The binder covered a helical surface of a bacterial CRISPR-associated protein, where tyrosines and other nonpolar side chains lay among amide and charged groups.

Target sequence: MYKKILIAVSNHPPEQWGDEQKAGWDEIVFIPFPNVPARLTRQEVREMAYNLACQIIKIWDEKTRGGEIVYLWLAGEYSLTVFTIEQLLEYFPQHGYHLFNRMVFPTSERVVYEEKDEEGNVIKKSVFKFVQWR

Starting sequence of the 68-residue minibinder: RRVYTAEEIAGKDFDPSDPEDMGEIYDLLDQAKAVDPEKARKLRFAIGLRFVGSLTPEQFSAIARRAQ

Predicted structure:
């Protein structure tokens, strides 16, 4: 039985996740998704992507050498996300086959419910509930 | 010409705070790119992975630019 490691690159730190979202991972390694100022050029964002990709790869390779199976959640500003995947594809051989089989995505759904206030009025509220890692 | 392998980069004692060592890294990337761009890209990752977390943002950007 192999240990399953999640590298979570996002702005939603694991301290904010419910138990169901954390379940199934033997370890969660969190990298805060970088802030991407609107004024950055394409080249500057690609340079950020190189840095972020190196951070991801270093952890990935260390865990893989330890005999663990690594998964990646990478979510944030769209251009940095895309350019980071570009860097990862250039590093991992086999045309990215290994990378895409290990990328995962949390899903959630809005659950609407009703409450009554102190005066008995019905008010509608909603919460987001985790569904699965896709 | 001096062309480092990934194993040589892993074992070489570079000091990122020493401008001469950083200059050597930049020259190595520039020279590799002139000869074989694909080799330069692999060398870029070898350097980046070895020193991620210990280089300044400027140093990372310089490395990123040199073997794109």
């Amino acid at each position: 039985m192999y240990k399953k490691i999640l590298i979570a690159v996002s702005n939603h730190p694991p301290e904010q996740w419910g138990d169901e979202q954390k379940a199934g991972w033997d370890e969660i390694v969190f990298i805060p998704f970088p802030n991407v100022p609107a004024r950055l050029t394409r080249q500057e964002v690609r340079e950020m992507a190189y840095n972020l990709a190196c951070q991801i790869i270093k952890i990935w390779d260390e865990k893989t050498r330890g005999g663990e199976i690594v998964y990646l959640w990478l979510a944030g500003e769209y251009s940095l996300t895309v350019f980071t995947i570009e860097q990862l594809l250039e590093y991992f051989p086999q045309h990215g086959y290994h990378l895409f089989n290990r990328m995962v995505f949390p899903t959630s759904e809005r659950v609407v419910y009703e409450e009554k206030d102190e005066e008995g009025n019905v008010i509608k509220k909603s919460v987001f509930k985790f569904v699965q890692w896709r | 010409r001096r062309v480092y392998t990934a194993e040589e980069i892993a074992g070489k004692d570079f000091d990122p705070s020493d401008p001469e060592d950083m200059g050597e890294i930049y020259d190595l990337l520039d020279q590799a790119k002139a000869v074989d761009p694909e080799k330069a890209r692999k060398l870029r990752f070898a350097i980046g992975l070895r020193f991620v977390g210990s280089l300044t943002p400027e140093q990372f950007s310089a490395i990123a630019r040199r073997a794109q």

All structures and effects described here came from computation, with none measured in the laboratory. In the starting model, binder helix 3 lay across target Y50, C54, I57, K58 and Y91, while helix 4 covered target E47, Y50 and N51. Each design was built on the running best and compared with it.

The first design made the substitution L49I in helix 3, where the leucine rested against target C54, I57, K58 and Y91. The change was predicted to leave stability about the same, and the starting design remained the running best. Isoleucine no longer reached target C54, and binder R41 lost contact with target E90, so neither contact appeared decisive in this setting.

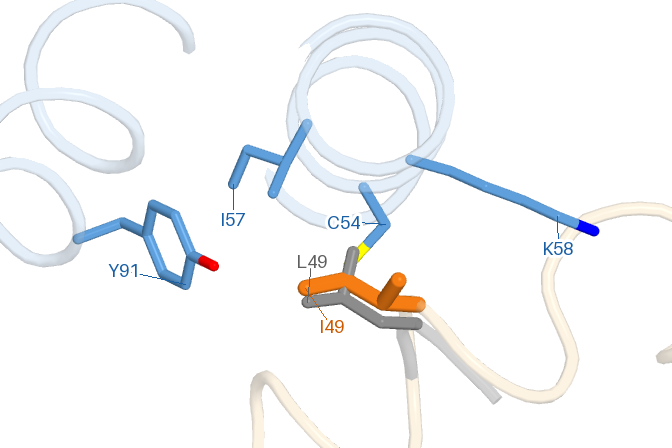
L49I beside target C54, I57, K58 and Y91, with the old side chain in gray, the new one in orange and target residues in blue. Dashes in these pictures mark polar contacts in a single prediction; the text follows the consensus of the predictions, so the two can differ.

In helix 4, F60L replaced a phenylalanine that lay against target Y50 and N51. It was predicted to destabilize the complex and was not kept. Leucine touched the same residues, but its smaller, nonaromatic side chain probably covered them less well.

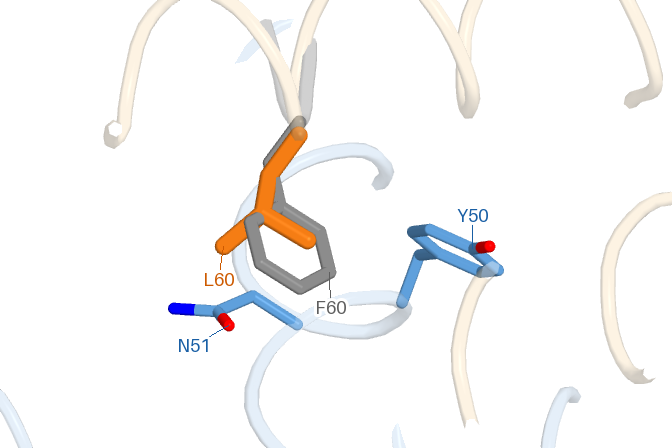
F60L with target Y50 and N51.

F60Y added a hydroxyl to the same ring beside target Y50 and N51. This too was predicted to destabilize the complex. The contacts were unchanged and did not explain the result, although the hydroxyl may have been costly to accommodate without a hydrogen-bond partner.

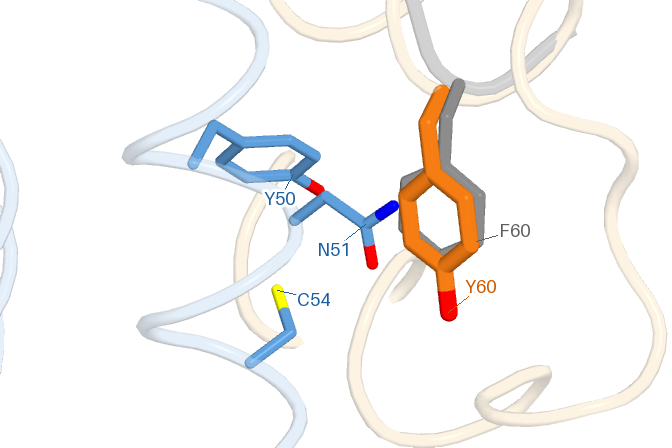
F60Y with target Y50, N51 and C54.

G53W placed a tryptophan in helix 3, at a glycine that had no lasting contact with the target. The substitution was predicted to stabilize the complex, and this design became the running best. The indole lay against target Q55, K58 and I59. Elsewhere, the backbone of binder L49 gained a hydrogen bond to target K58, binder F60 reached target C54, and binder S61 met target E47. Binder R41 lost its contact with target E90, and binder G48 its hydrogen bond to target Y50. The benefit likely came from covering more target surface, perhaps helped by removing a flexible glycine from a helix.

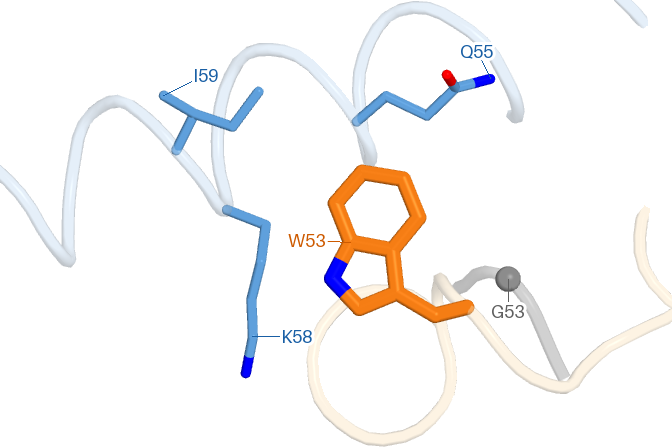
G53W with target Q55, K58 and I59.

R44K altered a helix 3 arginine that lay against target Y50 and hydrogen-bonded to it through the backbone, while also forming a hydrogen bond with target Q87 and a salt bridge with target E90. The exchange was predicted to destabilize the complex strongly and was discarded. The binder could not be placed reliably, so there were no new contacts to interpret. Keeping the positive charge was apparently not enough in this background.

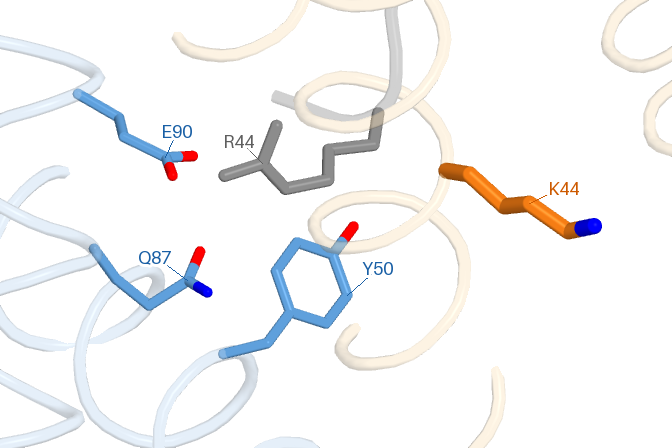
R44K laid onto the earlier design's pose, with target Y50, Q87 and E90.

P57Q replaced a helix 4 proline that only grazed target N51. It was predicted to destabilize the complex severely, leaving the running best unchanged. Again no dependable binding arrangement emerged, and the cause could not be traced to particular contacts.

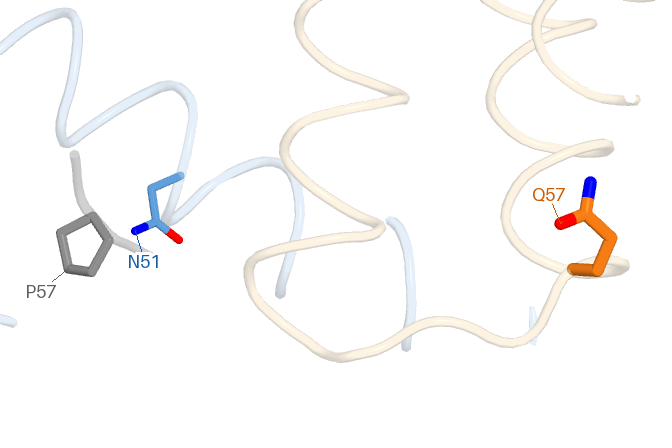
P57Q laid onto the earlier design's pose, with target N51.

The next design combined F45Q in helix 3 with F60M in helix 4. Binder F45 had touched target I57 and Y91, and binder F60 had touched target Y50, N51 and C54. Together the substitutions were predicted to destabilize the complex greatly, and both were dropped. Glutamine retained only target Y91, whereas methionine kept all the partners of the ring it replaced. Binder L49 stopped packing against target K58, though binder G48 regained its bond to target Y50. A polar amide in a nonpolar patch was a plausible cause, but the two effects could not be separated.

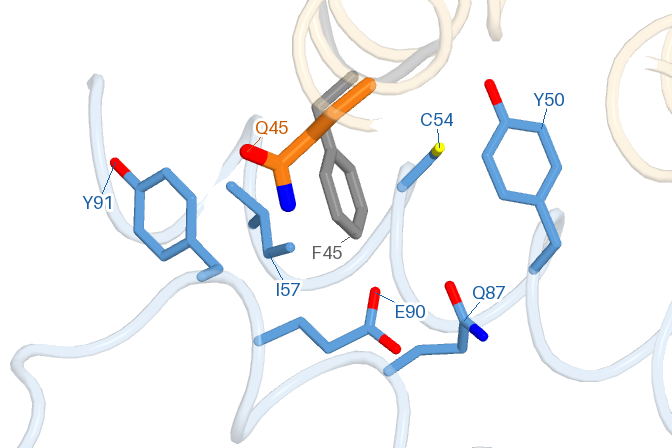
F45Q with target Y50, C54, I57, Q87, E90 and Y91.

V52I enlarged a helix 3 valine nestled against target C54, Q55 and K58. This was predicted to destabilize the complex markedly and was not retained. Isoleucine kept those neighbors, but the adjacent binder W53 lost target K58 and I59, suggesting that the extra carbon crowded the site and displaced the tryptophan.

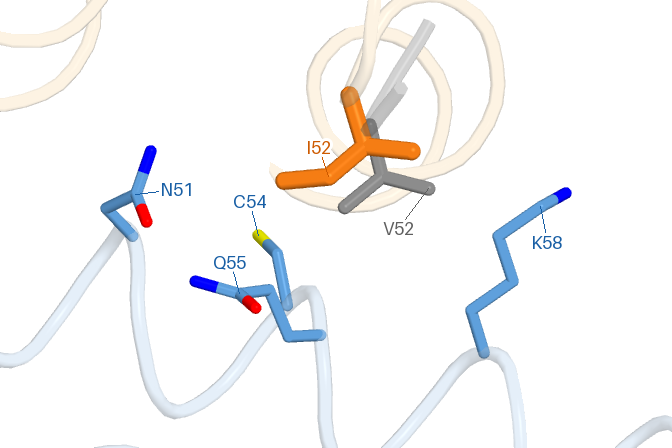
V52I with target N51, C54, Q55 and K58.

R44A shortened the arginine that engaged target Y50, Q87 and E90 to a methyl side chain. It was predicted to destabilize the complex strongly and was set aside. Modelling gave no trustworthy placement of the binder. Alanine could supply neither the side-chain hydrogen bond nor the salt bridge, which may have accounted for the loss.

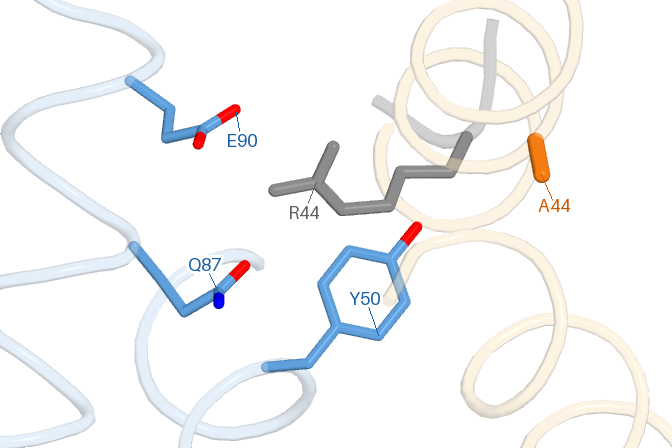
R44A with target Y50, Q87 and E90.

V52T exchanged a methyl for a hydroxyl on the valine facing target C54, Q55 and K58. It was predicted to stabilize the complex and joined G53W in the running best. Threonine touched the same residues, so the contacts alone did not explain the gain. Unlike isoleucine, it preserved roughly the size of valine, and its hydroxyl may have suited the polar surroundings of target Q55 and K58.

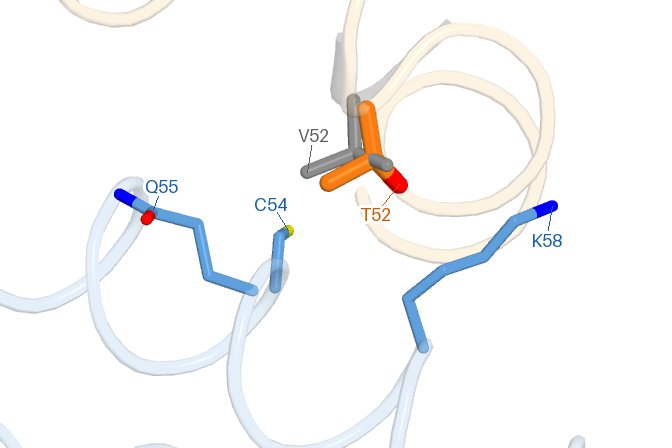
V52T with target C54, Q55 and K58.

F60I put a β-branched side chain in place of the ring that contacted target Y50, N51 and C54. The substitution was predicted to destabilize the complex greatly, and phenylalanine stayed. Isoleucine traded target C54 for E47, while binder S61 and R65 lost their packing against that glutamate. Binder G48 recovered its bond to target Y50. The pattern suggested that helix 4 sat less favorably without the flat ring.

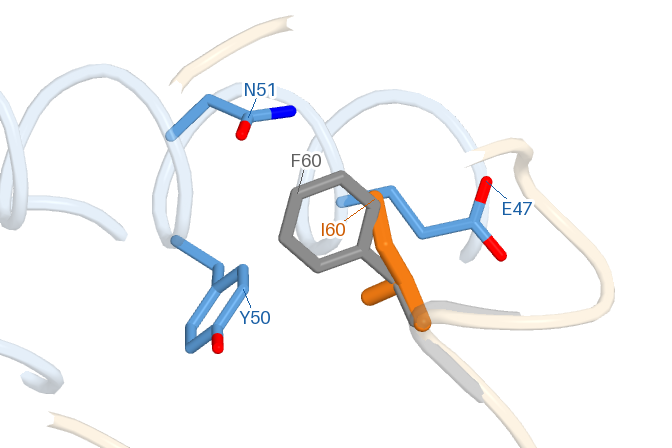
F60I with target E47, Y50 and N51, the old binder laid onto the new pose.

S61I replaced a helix 4 serine that both touched and hydrogen-bonded to target E47. It was predicted to destabilize the complex severely and was not carried forward. Isoleucine still touched the glutamate but offered no hydrogen bond, probably leaving the carboxylate poorly satisfied beside a nonpolar group.

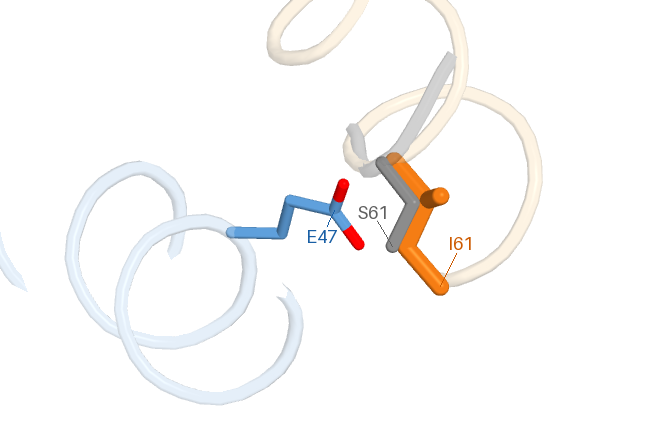
S61I with target E47.

R44K and P57Q were then introduced together. The arginine had engaged target Y50, Q87 and E90, and the proline had made only glancing contact with target N51. The pair was predicted to stabilize the complex, and both entered the running best. Lysine reproduced the contacts of the arginine, while glutamine lay against target M48 and hydrogen-bonded to target N51. Target Y50 also gained packing from binder F45 and a backbone hydrogen bond from binder G48. These added contacts offered a plausible explanation, but neither substitution could be credited alone. Each had been strongly unfavorable by itself before V52T was present, so the reversal may have reflected their pairing, the threonine, or uncertainty in the earlier models.

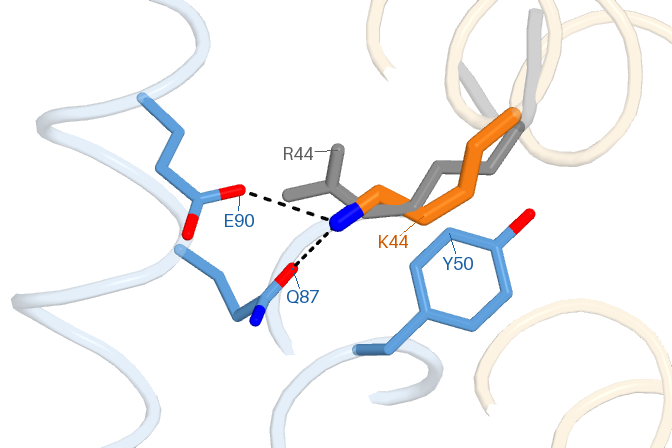
R44K with target Y50, Q87 and E90.

F60L was tried again in this background, where the ring touched target Y50, N51 and C54. It was now predicted to destabilize the complex strongly and was again discarded. Leucine did not reach target C54, and binder T52, W53 and Q57 lost contact with target C54, I59 and M48, respectively. The phenylalanine thus appeared to help seat both helices.

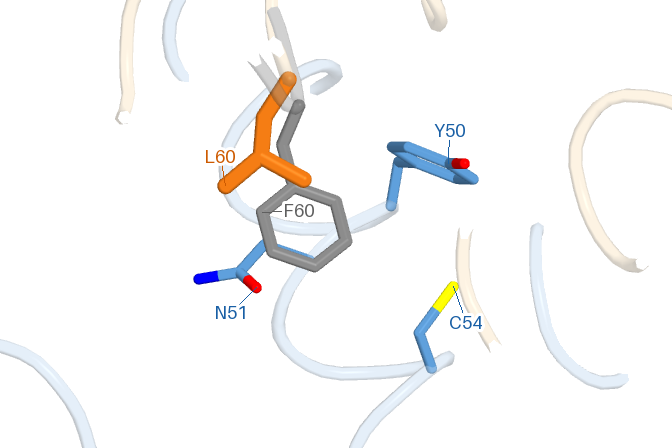
F60L with target Y50, N51 and C54.

Q57R replaced the glutamine that rested on target M48 and hydrogen-bonded to target N51. The change was predicted to destabilize the complex markedly, so glutamine was retained. Arginine formed no persistent target contact, probably because its longer, charged side chain fitted poorly where the neutral amide had been.

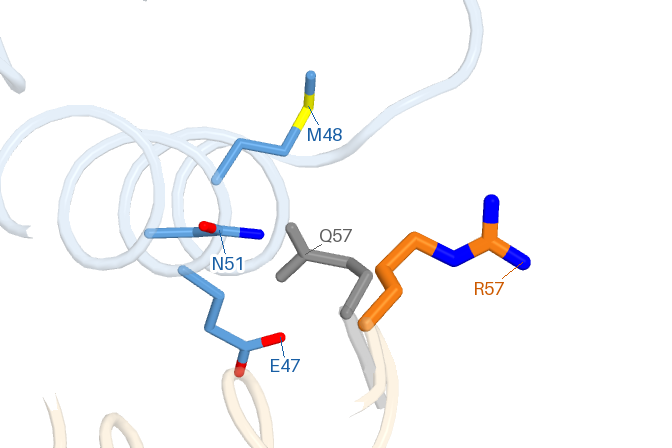
Q57R with target E47, M48 and N51.

S61I was also revisited, with the serine still touching and hydrogen-bonding to target E47. As before, it was predicted to destabilize the complex severely and was not kept. Isoleucine retained the packing without the bond, and binder Q57 lost target M48. The repeated result supported a preference for a small hydrogen-bond donor here.

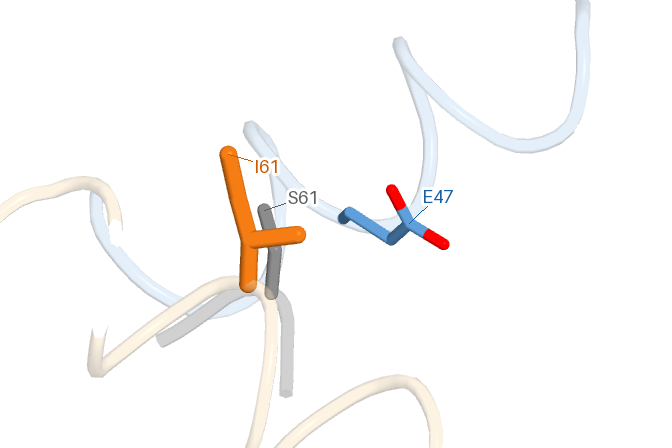
S61I beside target E47.

The best design overall carried R44K, V52T, G53W and P57Q. Together these were predicted to stabilize the complex greatly relative to the start, and the interface was modelled with confidence.

Its sequence was: RRVYTAEEIAGKDFDPSDPEDMGEIYDLLDQAKAVDPEKARKLKFAIGLRFTWSLTQEQFSAIARRAQ

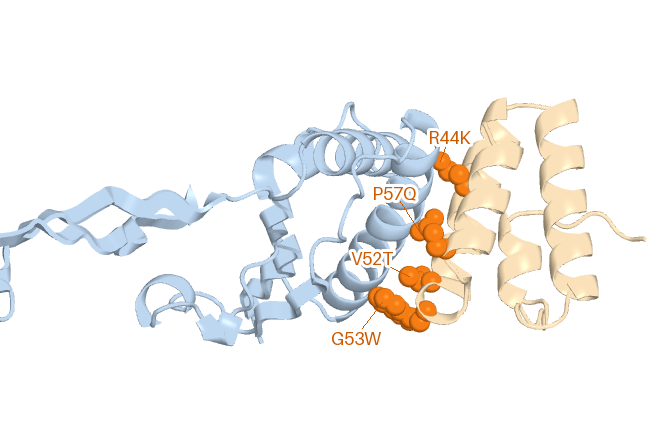
The whole final complex, with the target in pale blue, the binder in pale orange and the side chains that differ from the start as orange spheres.

For this target, the predictions favored a nonpolar center bordered by well-fitted polar groups. In helix 3, binder F45 and L49 covered the patch around target I57 and Y91, with isoleucine tolerated at position 49. A compact threonine was preferred at binder position 52, next to a large tryptophan at 53 that spanned target Q55, K58 and I59. Binder position 44 favored a long, positively charged side chain reaching target Q87 and E90, although lysine succeeded only alongside binder T52 and Q57. In helix 4, phenylalanine at 60 outperformed every single replacement tried over target Y50, N51 and C54. Binder Q57 paired with target N51 in the final background, while binder S61 and R65 held target E47 through a hydrogen bond and a salt bridge.

The predictions argued against extra bulk at binder position 52, truncation at 44, arginine at 57, an aliphatic side chain or tyrosine at 60, isoleucine at 61, and the pairing of F45Q with F60M. They also favored judging substitutions in context, since two that fared poorly alone both belonged to the best design.